# Tuning a nanobody to a bacterial Se/S carrier-like domain

An isoleucine lies among lysines in a mostly helical patch of the target, a bacterial putative Se/S carrier protein-like domain-containing protein. The binder is a nanobody, numbered sequentially rather than by an antibody scheme. Every structure and binding outcome here is computed, not measured.

Target: METAEYSVVLFYSTSNALQAEKLFKKTGVAIKLIPVPRQLSSDCGICLRFDRPDEPSVKAILEKKQIEIQGIHPI

Starting nanobody: QVQLQESGGGLVQPGGSLRLSCAASGSIDDNNVFGWYRQPPGKQREWVATIDSDGDKFYADSVKGRFAISRDNAKNTVYLQMNDLKPEDTAVYYCNAGAGGIRSWGQGTQVTVSS

The predicted pose of the binder on its target:
Amino acid sequence: METAEYSVVLFYSTSNALQAEKLFKKTGVAIKLIPVPRQLSSDCGICLRFDRPDEPSVKAILEKKQIEIQGIHPI
Amino acid sequence: QVQLQESGGGLVQPGGSLRLSCAASGSIDDNNVFGWYRQPPGKQREWVATIDSDGDKFYADSVKGRFAISRDNAKNTVYLQMNDLKPEDTAVYYCNAGAGGIRSWGQGTQVTVSS
């Protein structure tokens, strides 16, 4: 049995993270706001977690909607 | 519950076109999001296109400019217009639909691009 693999989107601000959450809820991508994991550093303390196989769609959505991000990282 | 049935697949020559349909029934509202995925032979299922609840459209890089997703709310049907088809587009195509993180999948329709 394989464990779930996740990645996170890091943001510059809580406002960016909340904006992104609202956007992704309209797209049907399974996401969750979580605290930024200890091994990562971000300008704000929350990030969006998503299933790693969804990364191509997550990137395409962020790019088209021009949501500014600090980065995308596996966790 | 959303129930989905794909149709429109077939055999086509390179450079040809096909239009896939995904008829949706059951509990459908304005918040439903539709997507197309494909599974090439011997490979994992990959994302192709999404139309979100606002009607915005998103595409994988490999199909951008060749494929167009659309929806007809009066018919509860989502389409994938596929133009300039290439052998690497050969796959079983699946639609899915959902809201709030719950997604239903169709049975799939085969698209084969071969000369």

Each trial mutates the baseline, the best nanobody so far.

## Trial 1: F58H

Problem: Binder Phe58, in CDR2, packs against target Ile61, Lys64 and Lys65. How would you describe the impact of F58H on binding?

Solution: Negative, most likely. No reliable pose emerges. Histidine's smaller, more polar ring probably suits isoleucine and the lysines' hydrocarbon stems less well.

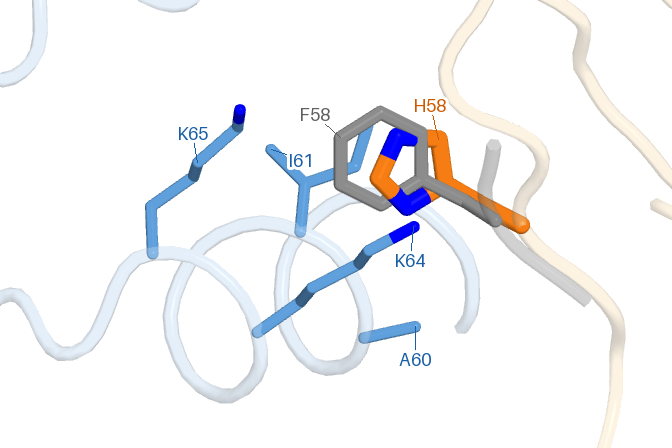
F58H near target Ile61, Lys64 and Lys65, with the old side chain gray, the new orange and target residues blue. In every panel, a dashed line is a polar contact in that particular model; some don't hold up in repeat predictions, and the text doesn't count them.

## Trial 2: F58E

Problem: True or false: F58E, replacing the ring against target Ile61, would cost the binder some binding.

Solution: True; much predicted binding is lost. The complex cannot be placed confidently. Despite the nearby lysines, a negative charge apparently cannot replace nonpolar packing.

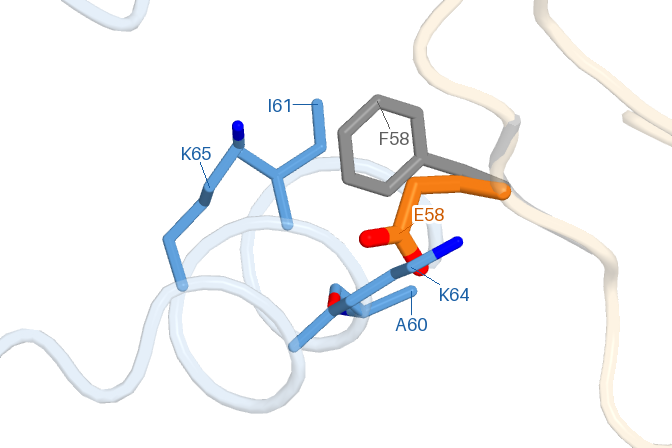
F58E, overlaid on the earlier pose, near target Ile61, Lys64 and Lys65.

## Trial 3: F58Y

Problem: F58Y adds a hydroxyl to that same ring. How does it alter recognition of the target?

Solution: Predicted recognition improves, and F58Y joins the baseline. Tyr58 packs against the same three target residues, so the contacts alone do not explain the gain.

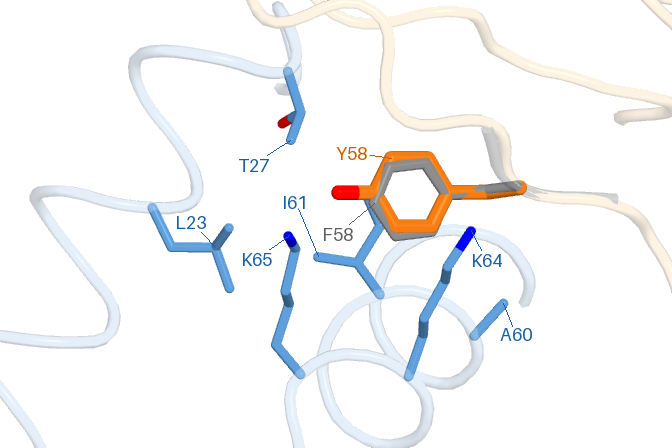
F58Y near target Leu23, Thr27, Ile61, Lys64 and Lys65.

## Trial 4: D56N

Problem: Binder Asp56, in CDR2, packs against target Lys65 and forms a salt bridge with it. How does D56N look for binding?

Solution: Poor; modelled binding deteriorates. Neutral Asn56 only grazes Lys65. Binder Tyr58 also loses that lysine, while binder Ser53 and Asp54 each lose a contact with target Lys26. The charge pair probably steadies the whole loop.

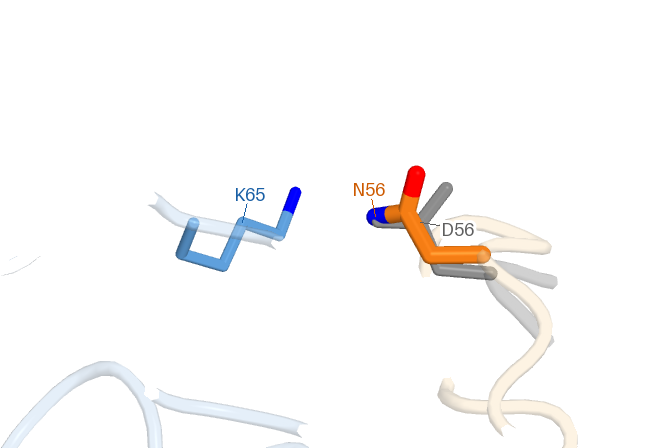
D56N beside target Lys65.

## Trial 5: Y58W

Problem: Binder Tyr58 covers target Ile61, Lys64 and Lys65. Which binds more tightly, the Y58W variant or the baseline?

Solution: The baseline, by a wide predicted margin. Tryptophan yields no dependable pose. It is aromatic, but its double ring may be too bulky here.

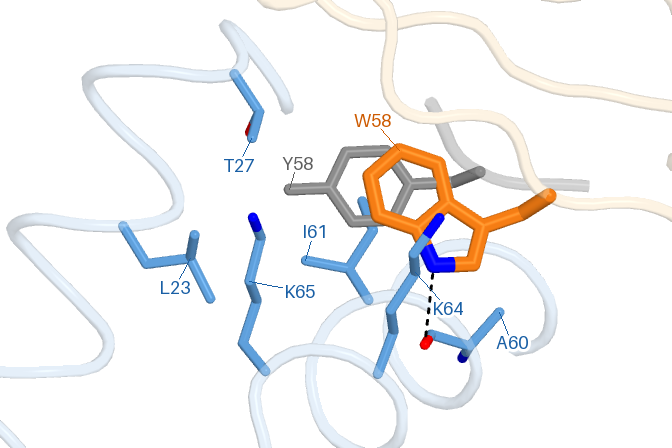
Y58W near target Ile61, Lys64 and Lys65.

## Trial 6: Y58D

Problem: Would you expect Y58D, removing the ring from the target's isoleucine and lysines, to destabilise the complex?

Solution: Yes, severely, in the prediction. The binder's placement becomes uncertain. Like glutamate, aspartate presumably brings charge where a nonpolar surface is needed.

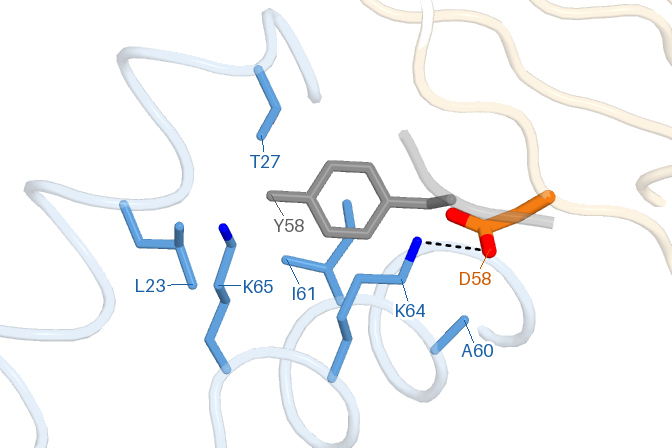
Y58D near target Ile61, Lys64 and Lys65.

## Trial 7: K57R

Problem: Binder Lys57, in CDR2, hydrogen-bonds through its backbone to target Lys64. How would you describe the impact of K57R on binding?

Solution: Negligible, most likely, so Lys57 stays. Arginine keeps the bond, which does not involve its side chain.

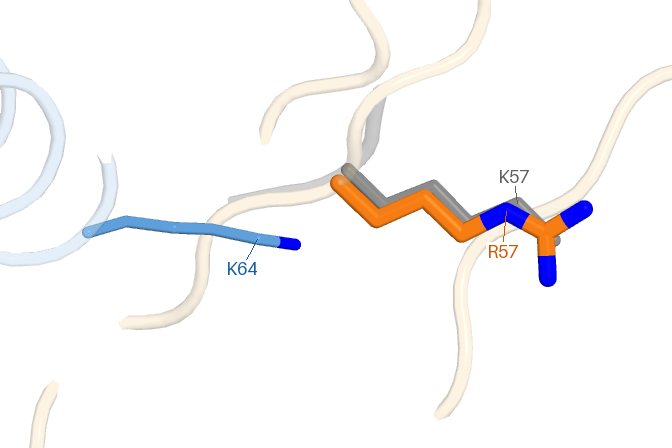
K57R beside target Lys64.

## Trial 8: D52S

Problem: Binder Asp52, in CDR2, rests against target Thr27. True or false: D52S would cost some binding.

Solution: False; predicted binding strengthens, and D52S joins the baseline. Ser52 still meets Thr27, although packing is lost between binder Asp54 and target Lys26, and between binder Tyr58 and target Lys65. Asp52 had no salt bridge, so a small neutral residue may be cheaper to bury.

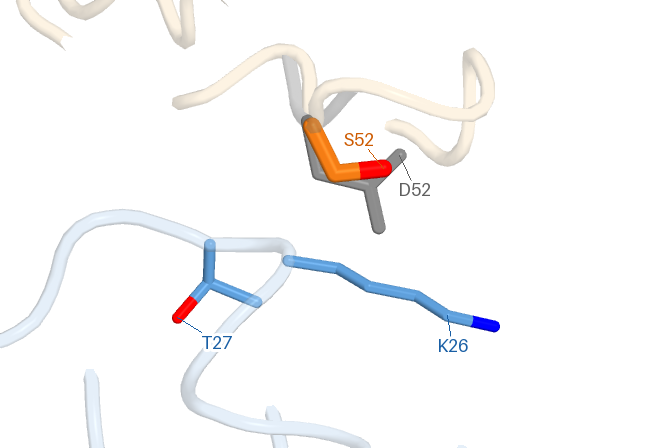
D52S near target Lys26 and Thr27.

## Trial 9: S53R

Problem: Binder Ser53, in CDR2, hydrogen-bonds to the backbone of target Lys26 through both its own backbone and its side chain. How does S53R alter recognition?

Solution: Predicted recognition worsens sharply. Both bonds vanish, and Arg53 bonds to the backbone of target Lys25 instead. A long side chain probably cannot fit this close approach.

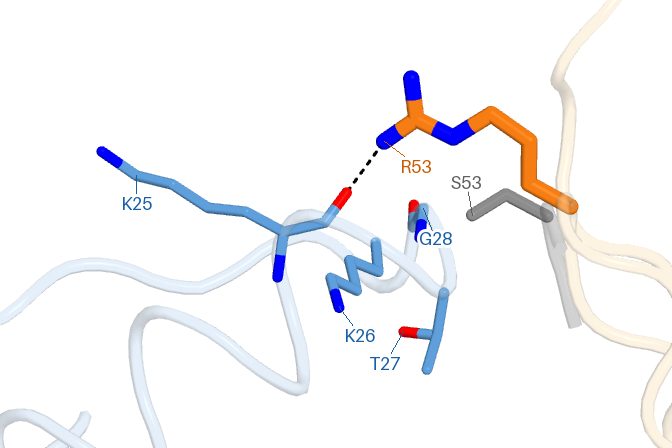
S53R near target Lys25 and Lys26, with the old binder overlaid on the new pose.

## Trial 10: S53M

Problem: S53M puts an uncharged chain in place of the serine bonded to target Lys26. How does it look for binding?

Solution: Very poor; computed binding falls steeply. The bond between backbones survives, but the hydroxyl's bond is gone. Together with arginine, this suggests a need for a short side chain, perhaps with a hydroxyl.

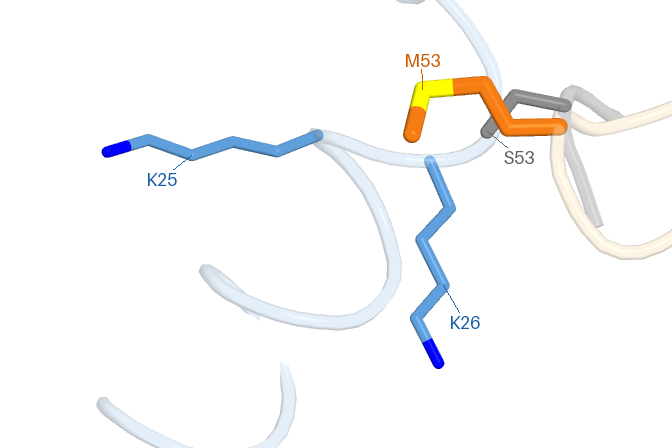
S53M near target Lys25 and Lys26.

## Trial 11: Y58M

Problem: Binder Tyr58 now packs against target Ile61 and Lys64. Which binds more tightly, the Y58M variant or the baseline?

Solution: The baseline is predicted to, by far. The variant has no trustworthy pose. Hydrophobicity alone seems insufficient, since flexible methionine lacks a flat ring face.

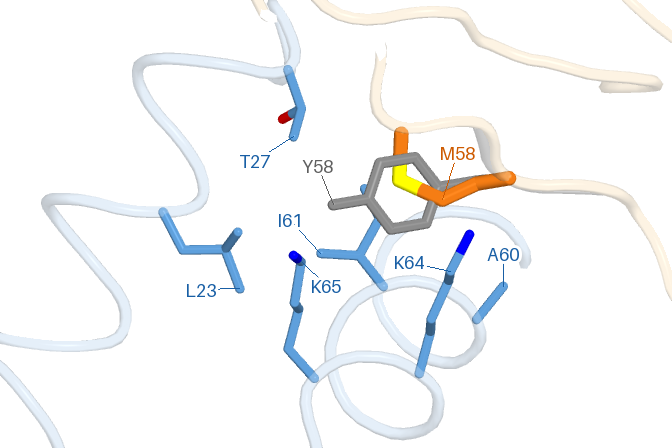
Y58M, overlaid on the earlier pose, near target Ile61 and Lys64.

## Trial 12: K57W

Problem: Binder Lys57 holds target Lys64 by a backbone hydrogen bond. Would you expect K57W to destabilise the complex?

Solution: No, stability likely stays the same, and Lys57 remains. The bond persists while neighbouring contacts shuffle. Binder Asp56 gains a salt bridge to target Lys64 and stops packing against target Lys65, while binder Asp54 and Tyr58 regain their lost packing. These changes apparently add little overall.

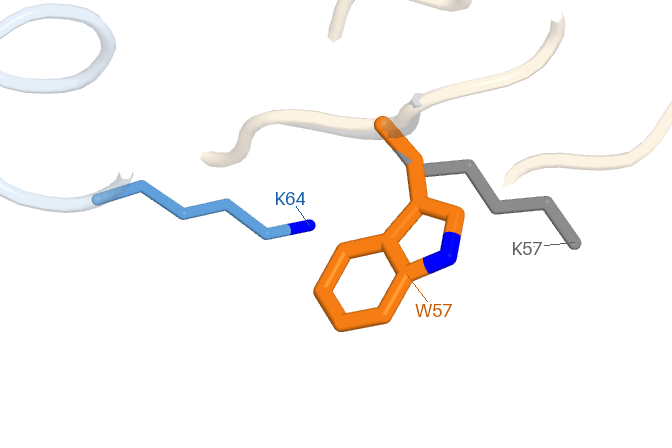
K57W beside target Lys64.

## Trial 13: V33A

Problem: Binder Val33, in CDR1, touches target Thr27 and Gly28. How would you describe the impact of V33A on binding?

Solution: Positive, most likely, and V33A joins the baseline. Ala33 touches only Thr27, while binder Ser52 gains packing against target Lys26. Trimming valine's branches may let CDR2 settle closer.

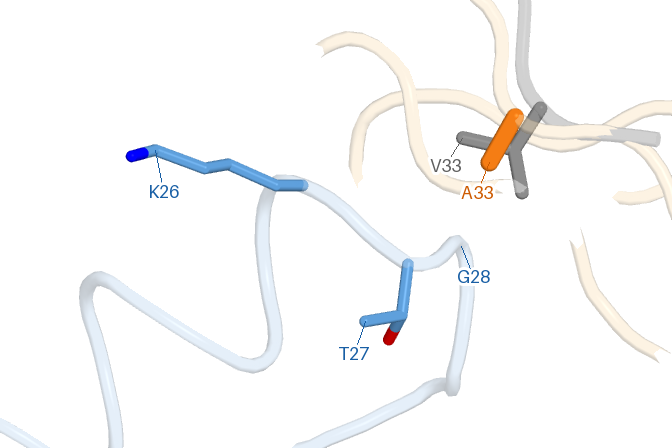
V33A near target Lys26, Thr27 and Gly28.

## Trial 14: Y58D

Problem: With Ala33 in place, binder Tyr58 still lies against target Ile61 and Lys64. True or false: Y58D would cost some binding.

Solution: True, and the predicted loss is large. Again no convincing pose appears. The improvements elsewhere seem unable to compensate for the ring.

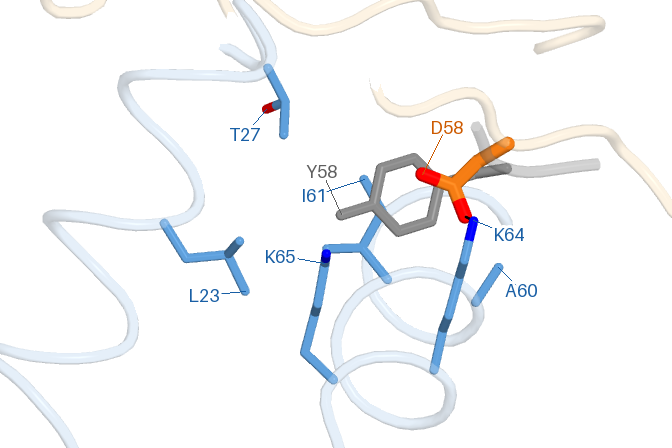
Y58D near target Ile61, Lys64 and Lys65.

## Trial 15: G98R

Problem: Binder Gly98, in CDR3, only brushes target Gly28. How does G98R alter recognition?

Solution: Predicted recognition is essentially unchanged, so Gly98 stays. Arg98 packs against Gly28 and hydrogen-bonds to its backbone, but binder Arg103 loses its own bond there. One arginine seemingly just replaces another.

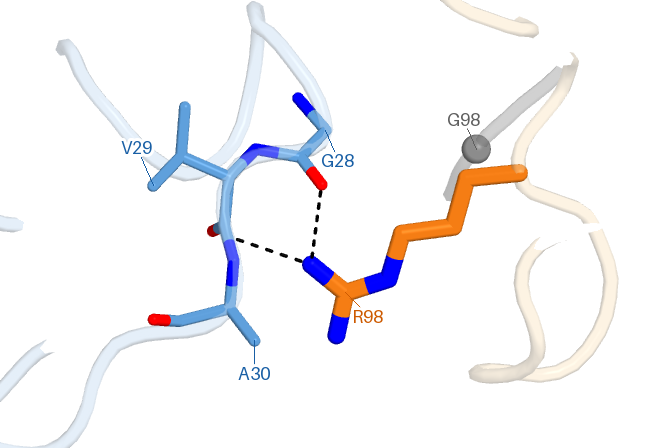
G98R near target Gly28, Val29 and Ala30.

## Trial 16: S53T

Problem: S53T adds a methyl group to the serine bonded twice to target Lys26. How does it look for binding?

Solution: Unremarkable, with modelled binding about level, so Ser53 stays. Thr53 keeps the bond between backbones and trades the side-chain bond for packing against Lys26. Binder Asp56 stops packing against target Lys65. Compactness may therefore matter more than the hydroxyl's bond.

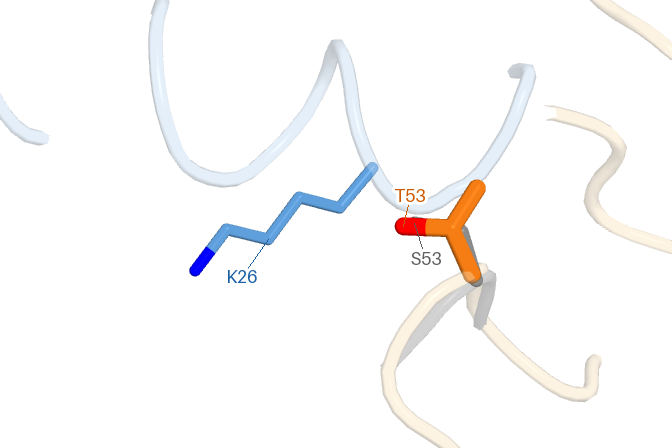
S53T beside target Lys26.

## Trial 17: K57G

Problem: K57G removes the side chain from the residue whose backbone bonds to target Lys64. Which binds more tightly, the variant or the baseline?

Solution: Neither; the predictions look equivalent, and Lys57 stays. Glycine keeps the bond, supporting the idea that the backbone does the work here. Binder Tyr58 regains target Lys65, while binder Ser53 loses its side-chain bond to target Lys26.

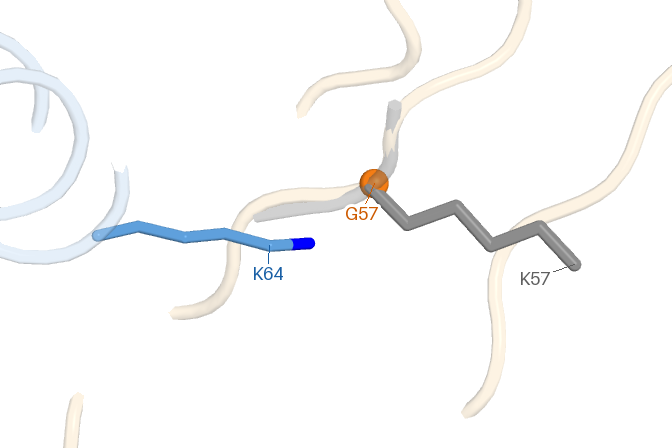
K57G beside target Lys64.

## Trial 18: I28G

Problem: Binder Ile28, in CDR1, makes no lasting target contact. Would you expect I28G to destabilise the complex?

Solution: No, stability likely stays the same, and Ile28 is kept. Glycine makes no lasting contact either, so this position probably lies outside the interface.

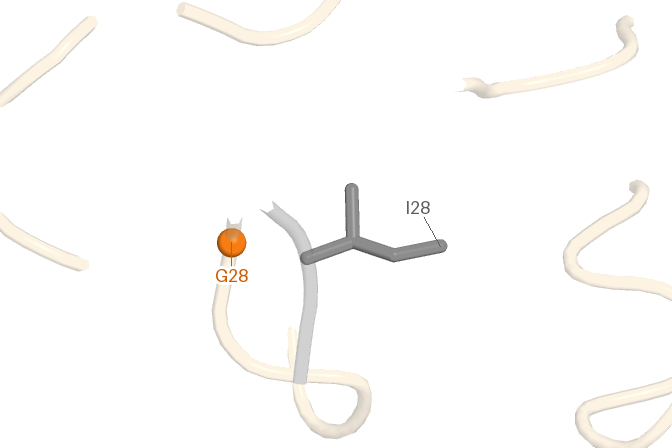
I28G, with no target residue close enough to draw.

## What this target wants from a binder

The best design carries V33A, D52S and F58Y. Its predicted binding is far better than the starting nanobody's, and its interface is modelled with confidence.

Final nanobody: QVQLQESGGGLVQPGGSLRLSCAASGSIDDNNAFGWYRQPPGKQREWVATISSDGDKYYADSVKGRFAISRDNAKNTVYLQMNDLKPEDTAVYYCNAGAGGIRSWGQGTQVTVSS

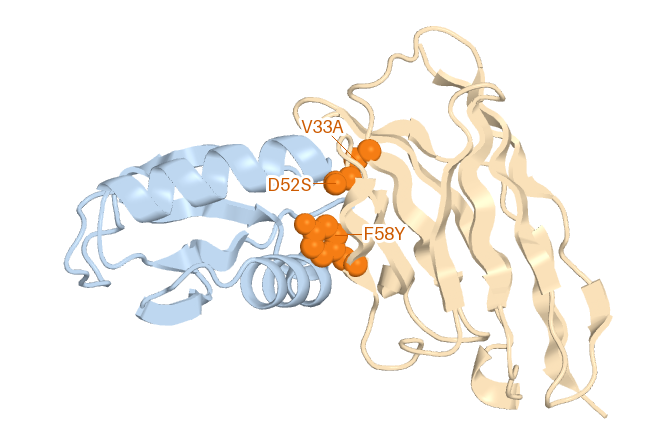
The final complex, with the target pale blue, the binder pale orange and mutated side chains as orange spheres.

The predictions favor an interface carried mainly by CDR2. Binder position 58 needs a six-membered aromatic ring against target Ile61 and Lys64, preferably tyrosine. Position 56 does better with a negative charge facing target Lys65. Near target Lys26 and Thr27, small residues are favored: alanine at binder position 33, serine at 52, and serine or threonine at 53.

Position 57 contributes its backbone and tolerates very different side chains. Three other binder residues make contacts but were never mutated: framework Trp47 packs against target Pro56, Ser57 and Ala60, Asp54 pairs with target Lys26, and Arg103 bonds to the backbone of target Gly28.

The predictions argue against long side chains at 53, neutralising Asp56, and acids, histidine, methionine or tryptophan at 58.